A methionine near the end of a helix, followed by a histidine and a second methionine in the adjoining loop, marks the surface considered here. It belongs to a cyclic di-GMP phosphodiesterase, of which the sequence below may be a single domain. The binder is a nanobody.

Target sequence: MSNNSGNVRTLLLVDDDQDDQEFFKLALAEIKEPVCCITADNGQEALDQLAMHMYYPDLIFLDMNMPLMNGFKFLERIKDIDHLKHIPVIVYSTSNEPGEISNAKSMGAIDYITKPTKLADLCKLLISVLDKRMKP

Starting nanobody: QLQLVESGGGLVQAGGSLRLSCTASGRTEQMGWFRQGPGKEREFVALISVEDGSTYYADSVKGRFTISRDNAKNTLYLQMNSLKSEDTAVYYCAALLSSESYQRFTIYWGKGTRVTVSS

The predicted pose of the binder on its target:
């Protein structure tokens, strides 16, 4: 459980696709979990936000196909920053290519999830991830 | 829009010191310094919380750089000692404001001040 002194369970979604961001947030609202979802449109924006210490996410969902800084570059960069490298990262991508999955995990992602296309599937996915990774 | 004006950059020999300043035109929640070296991505240097004065530093500058702030003047400082050639970069002042919904954080950037460390 989040602590009663104002600690909110915080999830960061890094994804350049506004429709995917809204779909993700819709699923979070549907499952009624007490989670704050913060968004960043690309890897550099995400790194800048994280470096400013305004929040410390309990979990990052990271899209791999982004302009400016793709997801692999983000994984590489976050690993070099001591106060950020411990944040668990789940790659959340439309691709399921085995080489991409293996590479993401070798770079420190704790999981690789293919984006569901149906709301019900995304809700089930989010419930499972939150129970496993963001338990109070 | 919040404006940030940096000063204090210049050419310095390795081992030397520089002090950067940044004046903000309005209210800020967090302030910090980032830098971008030639051909490199922008990277974090140091941060100070406006609320409680807490400071954070990149490992590459710990013990050499000191961030501080004068609340009355709304001015951020970076004291850089024991400078190395690797510190050569454009240094950007940054200030953060949260959105009303706290679902997004906006970072405002200065135009930067150039620091060149010669060997």
């Amino acid at each position: 459980m989040s602590n009663n002194s104002g600690n909110v369970r915080t999830l960061l979604l890094v994804d350049d696709d506004q429709d995917d961001q809204e779909f993700f947030k819709l699923a979070l609202a549907e499952i009624k979990e007490p989670v704050c979802c913060i968004t960043a449109d690309n890897g550099q924006e995400a790194l800048d936000q994280l470096a400013m210490h305004m929040y410390y996410p309990d979990l990052i969902f990271l899209d791999m196909n982004m302009p400016l800084m793709n997801g692999f570059k983000f994984l590489e960069r976050i690993k070099d920053i001591d106060h950020l490298k411990h944040i668990p990262v789940i790659v959340y991508s439309t691709s399921n290519e085995p080489g991409e999955i293996s590479n993401a995990k070798s770079m420190g992602a704790i999981d690789y999830i293919t984006k569901p296309t149906k709301l019900a599937d995304l809700c089930k996915l989010l419930i499972s991830v939150l129970d496993k990774r963001m338990k109070p | 829009q919040l404006q940030l004006v940096e000063s204090g950059g210049g050419l310095v020999q390795a081992g030397g010191s520089l002090r950067l300043s940044c004046t903000a035109s309005g209210r800020t929640e967090q302030m910090g310094w980032f830098r971008q070296g030639p051909g490199k991505e922008r990277e974090f240097v140091a941060l100070i919380s406006v609320e409680d004065g807490s400071t954070y530093y990149a490992d590459s500058v710990k013990g050499r750089f000191t961030i501080s702030r004068d609340n009355a003047k709304n001015t951020l400082y970076l004291q850089m000692n024991s400078l190395k050639s690797e510190d050569t970069a454009v240094y950007y002042c940054a200030a953060l404001l949260s959105s009303e919904s706290y679902q997004r954080f906006t970072i405002y950037w200065g135009k930067g001040t150039r620091v060149t460390v010669s060997s």

Residues are numbered sequentially along each chain, so the nanobody's numbers differ from those of standard antibody schemes. All structures are predicted, and each outcome comes from comparing computed interfaces, not from measurement. Every mutant is made from the current lead, meaning the best design so far, and is judged against it.

## Mutant 1: L47->W

The replacement L47->W, at the start of the nanobody's CDR2, is computed to be unfavorable. It exchanges a branched aliphatic side chain for a much larger aromatic one. Neither the starting design nor the mutant is placed on the target with confidence, so contacts cannot explain the result. The starting design remains the current lead.

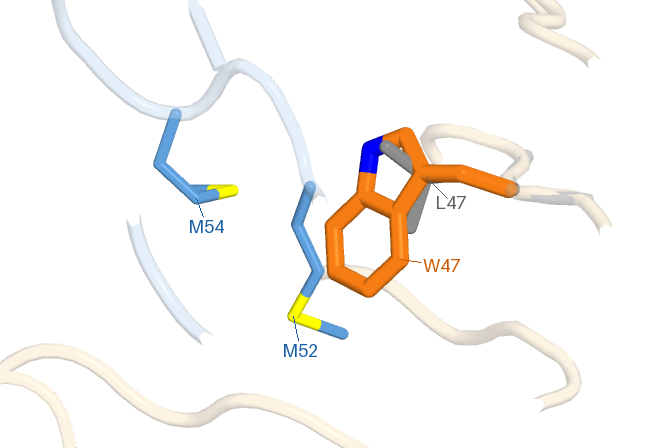
L47->W near target M52 and M54, with the earlier binder laid onto the mutant's pose, the old side chain in gray, the new one in orange and target residues in blue. Only one of the repeated predictions is pictured each time, with dashes for its possible hydrogen bonds; the discussion ignores those that don't recur across predictions.

## Mutant 2: I107->N

With I107->N, near the end of CDR3, predicted binding is reduced. Asparagine is close to isoleucine in size but trades a hydrocarbon surface for a polar amide. The pose is uncertain both before and after, which leaves no particular contact to blame. I107 stays.

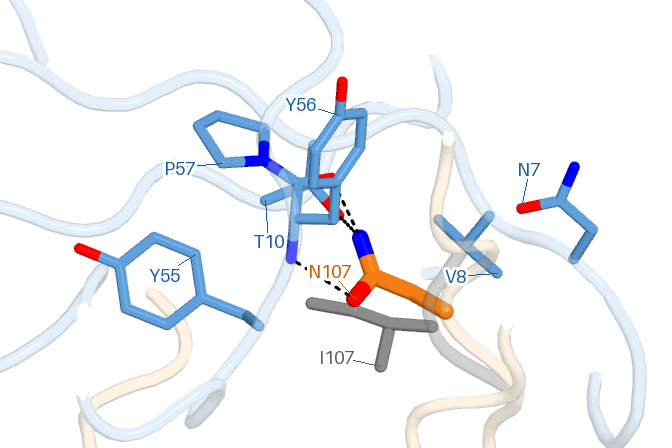
I107->N, with the earlier binder laid onto the mutant's pose, beside target N7, V8, T10, Y55, Y56 and P57.

## Mutant 3: A94->K

Placing a lysine at the base of CDR3, A94->K, also reduces predicted binding. A long, charged side chain needs far more room than a methyl group, along with water or a polar partner. Without a reliable model of either complex, it is unclear whether those needs matter here. The alanine is kept.

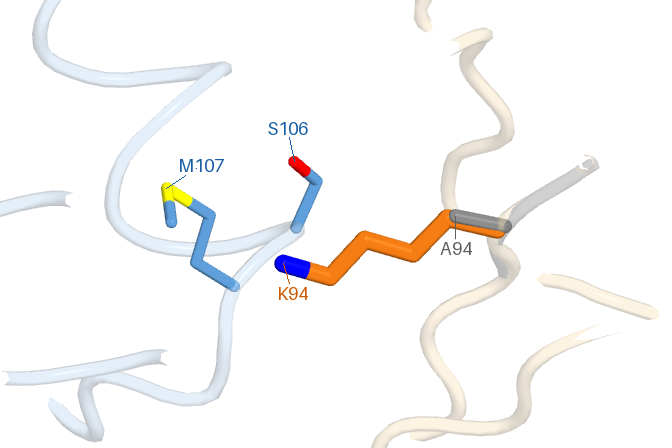
A94->K, with the earlier binder superposed on the mutant's pose, beside target S106 and M107.

## Mutant 4: E100->S

E100->S, in the middle of CDR3, is computed to be favorable. The nanobody had no dependable placement with glutamate here, and the mutant has one, although S100 itself makes no consistent contact with the target.

The benefit therefore seems to be indirect. The target is rich in acidic residues, so removing a negative charge may ease the approach, or the smaller side chain may let the loop settle differently. The contacts do not distinguish these ideas. This mutant becomes the current lead.

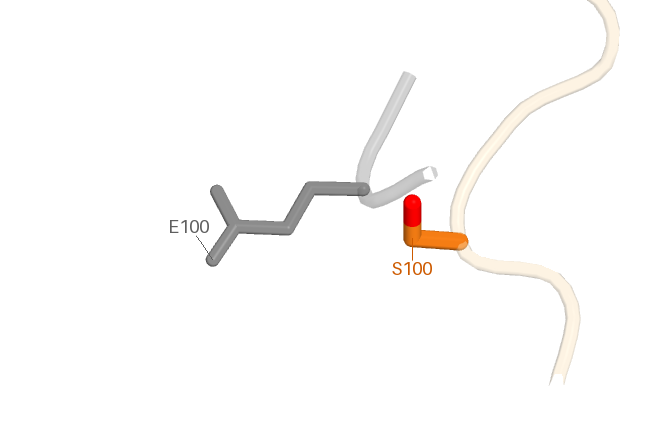
E100->S, with no target residue near enough to be drawn.

## Mutant 5: F105->S

Predicted binding is improved by F105->S, further along CDR3. The phenylalanine lay against target I38, M54 and Y55. The serine gives up that hydrophobic contact and instead forms a hydrogen bond to target H53, while its backbone bonds to target Q49.

The interface also changes away from the replacement. Binder Y57 and D59 gain backbone-to-backbone hydrogen bonds with target D82 and D80 respectively, even though this brings the negative charges of D59 and D80 close together. A plausible reading is that the bulky ring kept the nanobody from seating fully, so a contact that looks good locally may be costly overall. S105 joins S100 in the current lead.

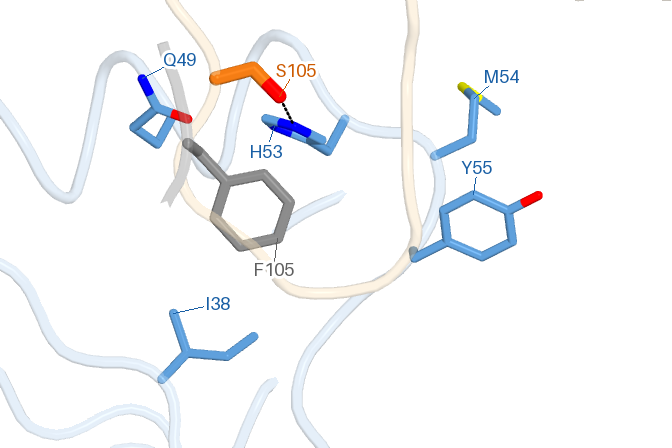
F105->S among target I38, Q49, H53, M54 and Y55.

## Mutant 6: L47->W

Made in the lead that carries both serines, L47->W is computed to be strongly unfavorable. Binder L47 rests against target M52, the helix methionine, and with tryptophan in its place the complex can no longer be modelled with confidence.

Leucine and methionine are both nonpolar and can adjust to each other's shape. The broad, rigid indole probably does not fit the same space, an inference consistent with its poor showing in the starting design. The lead keeps L47.

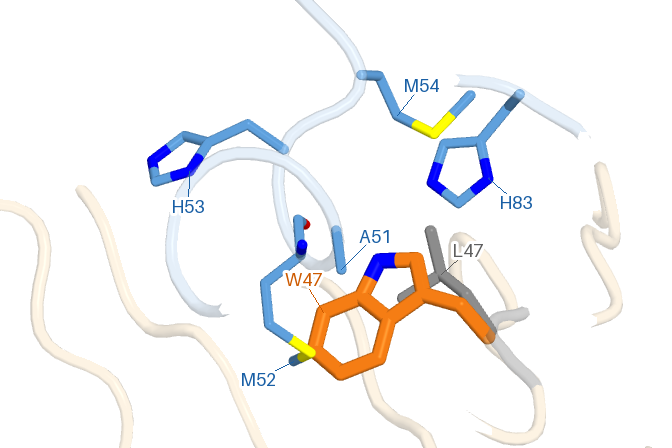
L47->W, with the mutant laid onto the lead's pose, beside target A51, M52, H53, M54 and H83.

## Mutant 7: Y56->L

The binder replacement Y56->L, on the strand leaving CDR2, greatly reduces predicted binding. The tyrosine touched target M54 and H83, reaching both the methionine loop and the loop that carries D82. The leucine mutant has no trustworthy pose.

Leucine is hydrophobic too, but it is shorter and lacks a flat ring. That suggests the position needs reach and aromatic shape as well as nonpolar surface. The tyrosine is retained.

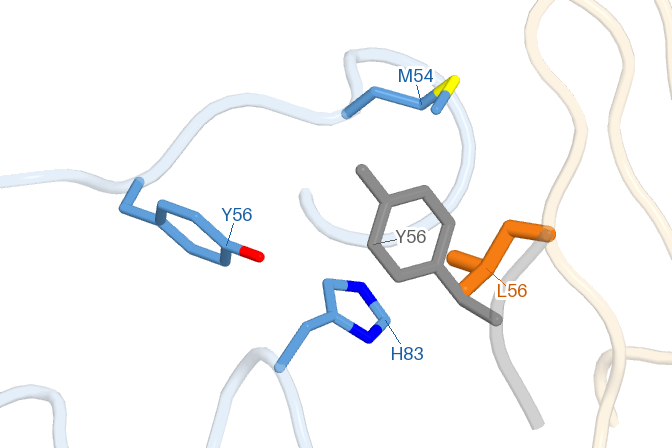
Binder Y56->L with target M54, H83 and the target's own Y56.

## Mutant 8: I107->T

I107->T is computed to be unfavorable by a large margin. In the current lead, this isoleucine lies along the target helix against D48, Q49 and M52. With threonine, the prediction no longer settles on a binding mode.

Threonine preserves the branching near the backbone, but it is smaller and carries a hydroxyl. Since asparagine also fared poorly here, the position appears to want a substantial nonpolar side chain, which can cover the methionine and the carbon portions of its polar neighbors. The lead does not change.

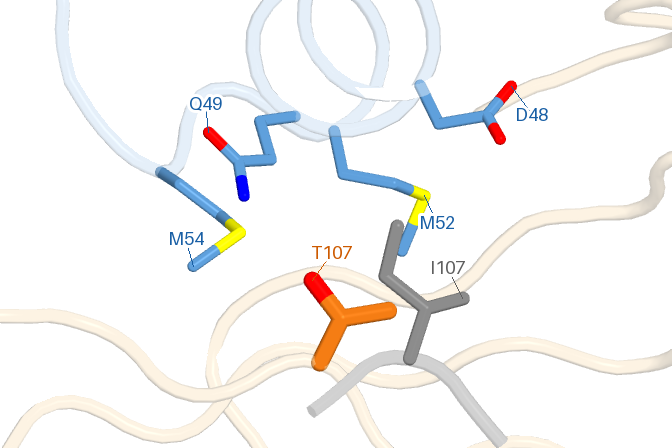
I107->T beside target D48, Q49, M52 and M54.

## Mutant 9: L47->F

With L47->F, predicted binding is sharply reduced. The phenylalanine keeps leucine's contact with target M52 and adds one with H53, which alone might look like progress. Elsewhere, however, binder Y56 leaves target M54, binder Y57 loses its backbone hydrogen bond with target D82, and binder D59 loses its salt bridge with target K85.

The ring may act as a wedge that lifts the neighboring strand off the target. Together with the tryptophan mutants, this points to a size limit at position 47. Leucine stays in the lead.

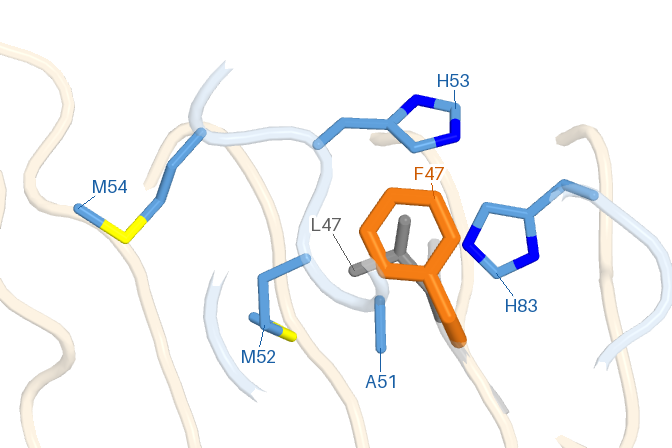
L47->F among target A51, M52, H53, M54 and H83.

## Mutant 10: R104->S

The CDR3 replacement R104->S leaves predicted binding essentially unchanged. The arginine formed hydrogen bonds to the side chain and backbone of target T39, made salt bridges with D41 and E45, and leaned on E45. Serine has no lasting contact with the target.

The contacts alone would suggest a loss. One possibility is that these polar interactions only just repay the cost of shedding water and immobilizing a long side chain. With no gain from the replacement, the current lead keeps R104.

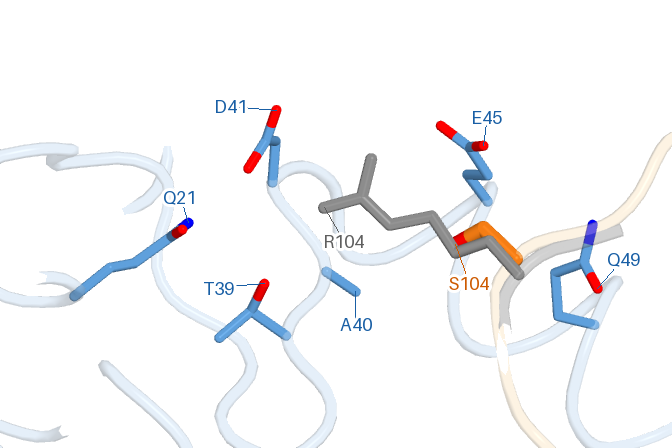
R104->S with target Q21, T39, A40, D41, E45 and Q49.

## Mutant 11: Y102->S

Y102->S, in the same loop, is computed to be unfavorable. The tyrosine sat against target I38 and Y55, whereas the serine finds no stable partner. Binder R104 also loses its salt bridge with target D41, while binder L47 gains contact with target H83.

Removing R104's side-chain interactions had little effect in this same lead, so the lost aromatic packing is the likelier cause. F105 touched the same patch and was better replaced, which shows how differently nearby aromatics can behave. Y102 is kept.

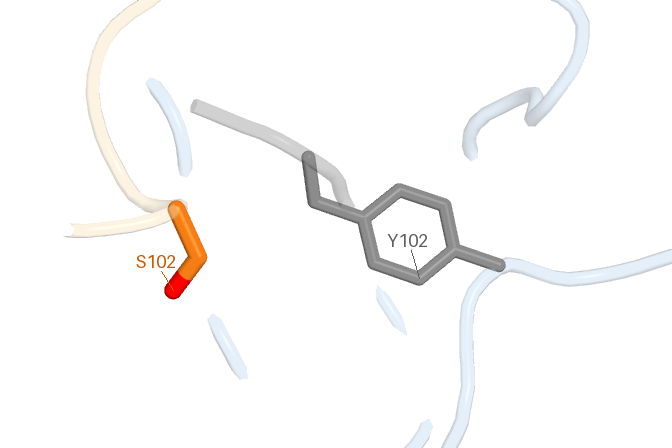
Y102->S, with the earlier binder laid onto the mutant's pose and no target residue close enough to show.

## Mutant 12: A95->V

At the base of CDR3, A95->V is computed to be roughly neutral. Alanine only grazes target M52, and valine does the same. Nearby contacts shuffle: binder L47 and Y56 pick up target H53, binder Q30 and Y56 let go of target M54, and binder L96 moves from H53 to M54.

These exchanges apparently balance, and the position seems to tolerate a little extra bulk without profiting from it. The valine is not carried forward.

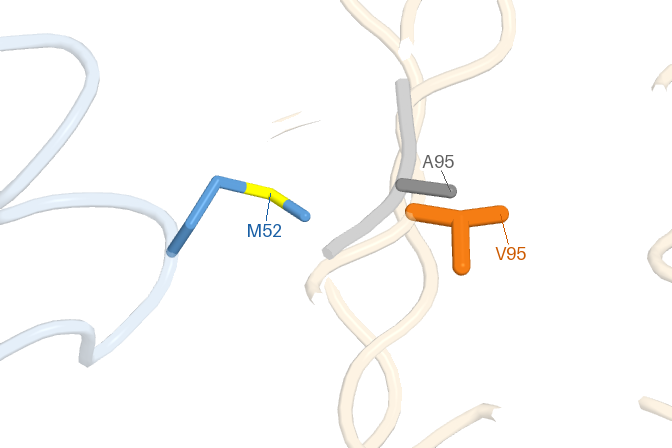
A95->V beside target M52.

## Mutant 13: Q30->P

Predicted binding is improved when CDR1 receives Q30->P. The glutamine contacted target M54, while the proline lies against M52. Binder L47 and Y56 gain contact with target H53, Y56 leaves M54, and binder L96 shifts from H53 to M54. Binder R104 loses its hydrogen bond to the backbone of target T39.

Much of this rearrangement also accompanied A95->V without benefit, so the proline itself is the more likely source of the gain. Its compact nonpolar ring suits a methionine, and its restricted backbone may steady the loop. The current lead now carries P30, S100 and S105.

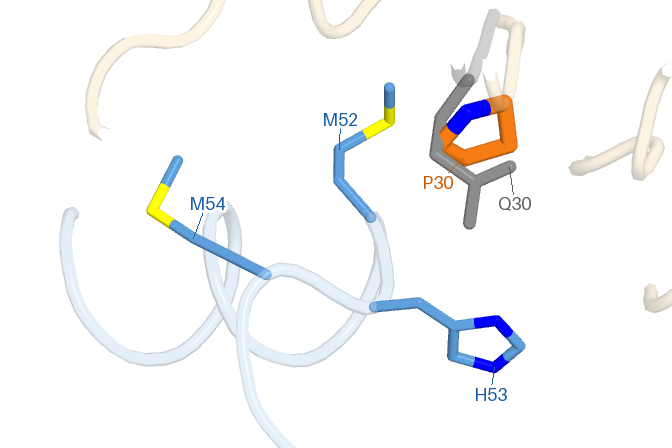
Q30->P with target M52, H53 and M54.

## Mutant 14: Y56->L

In the proline-containing lead, Y56->L is computed to be unfavorable. The binder's tyrosine now spans target H53 and H83, but leucine reaches only H83. The adjacent binder residue, Y57, also loses its backbone hydrogen bond with target D82.

Leucine thus falls short in both backgrounds. The ring probably serves to link the two target loops, whether through M54 or H53, and may help hold its own strand in position for backbone pairing. Y56 remains.

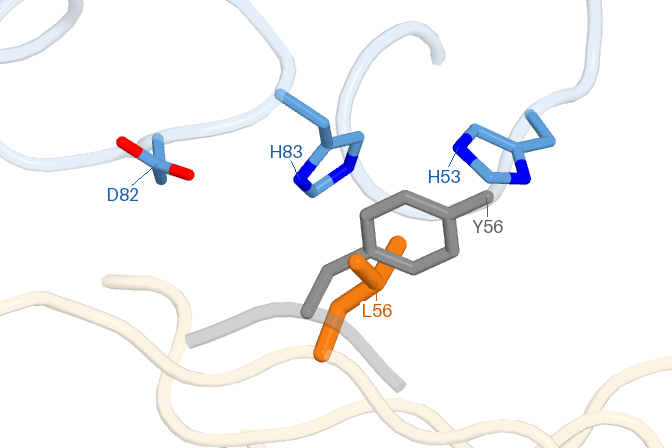
Binder Y56->L beside target H53, D82 and H83.

## Mutant 15: A94->V

A94->V brings a large reduction in predicted binding. The alanine's small side chain sits directly against target M52, and the valine mutant cannot be positioned reliably.

Valine adds just two methyl groups, so the space here is probably very tight, which would also fit the earlier result with lysine. The same replacement was tolerated at position 95, where the side chain only skims the methionine. The lead keeps A94.

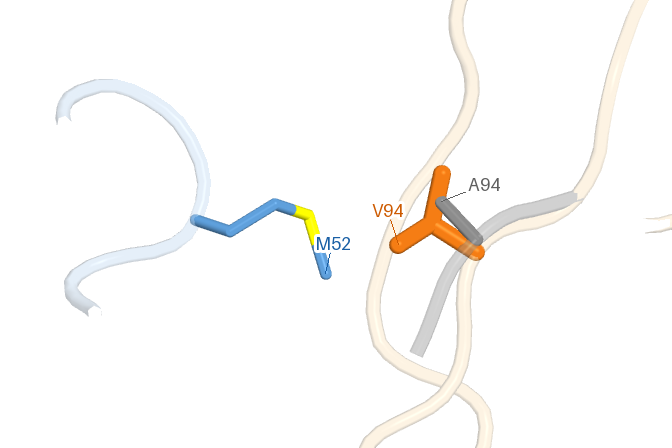
A94->V, with the mutant superposed on the lead's pose, beside target M52.

## Mutant 16: R104->S

Made with P30 present, R104->S reduces predicted binding. In this lead the arginine forms a hydrogen bond to the backbone of target H53, and serine offers no persistent contact in its place. Binder L47 and Y56 lose H53, Y56 returns to target M54, and binder L96 moves back from M54 to H53. Binder Y102 gains contact with target I38.

This largely reverses the rearrangement that came with proline. The arginine seems dispensable when it faces target D41 and E45, but useful when it holds the H53 loop, so a neutral result in one background need not transfer to another. R104 is retained.

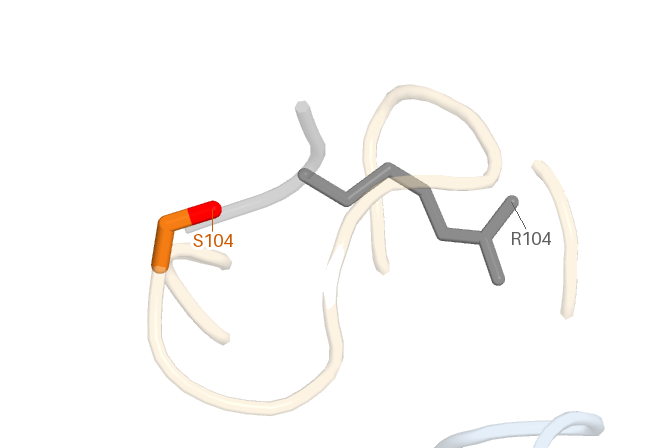
R104->S, with the earlier binder laid onto the mutant's pose and no target residue within drawing distance.

## What the predictions favor

The best design overall is mutant 13, which combines Q30->P, E100->S and F105->S. Its predicted binding is greatly improved over the start, and its interface is modelled with confidence.

Final nanobody: QLQLVESGGGLVQAGGSLRLSCTASGRTEPMGWFRQGPGKEREFVALISVEDGSTYYADSVKGRFTISRDNAKNTLYLQMNSLKSEDTAVYYCAALLSSSSYQRSTIYWGKGTRVTVSS

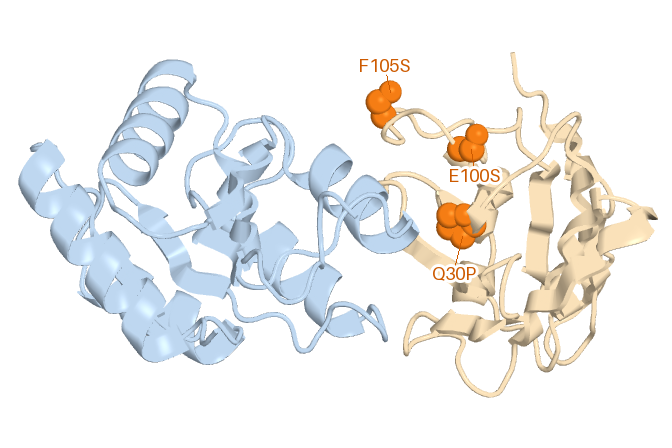
The whole final complex, with the target in pale blue, the binder in pale orange and the side chains that differ from the start as orange spheres.

The predictions favor a close-fitting nonpolar pocket around target M52, formed by binder P30, F34, L47, A94, L96 and I107. Size appears to matter as much as hydrophobicity. The preferred side chains are a small alanine at 94, a medium aliphatic leucine at 47, a nonpolar isoleucine at 107 and a compact proline at 30.

Around that pocket, they favor an aromatic ring at binder position 56, touching target H53 and H83, a small hydrogen-bonding residue at 105 and, alongside P30, an arginine at 104 that reaches the H53 backbone. Serine is preferred to glutamate at 100, and tyrosine to serine at 102, although neither position has a steady target contact in the final model.

The modelled rim is largely polar. Binder Y57 and D59 pair through their backbones with target D82 and D80, and salt bridges join binder E41, R42, D59 and K62 to target R77, D48, K85 and D82 respectively. Binder F44 covers target A51, I81 and H83, and binder W109 rests on target D48. None of these binder positions was varied, so their individual importance is untested.

On the binder, the predictions argue against aromatic rings at 47, side chains larger than alanine at 94, polar residues at 107, an acidic residue at 100, a bulky ring at 105, and removing the rings at 56 and 102.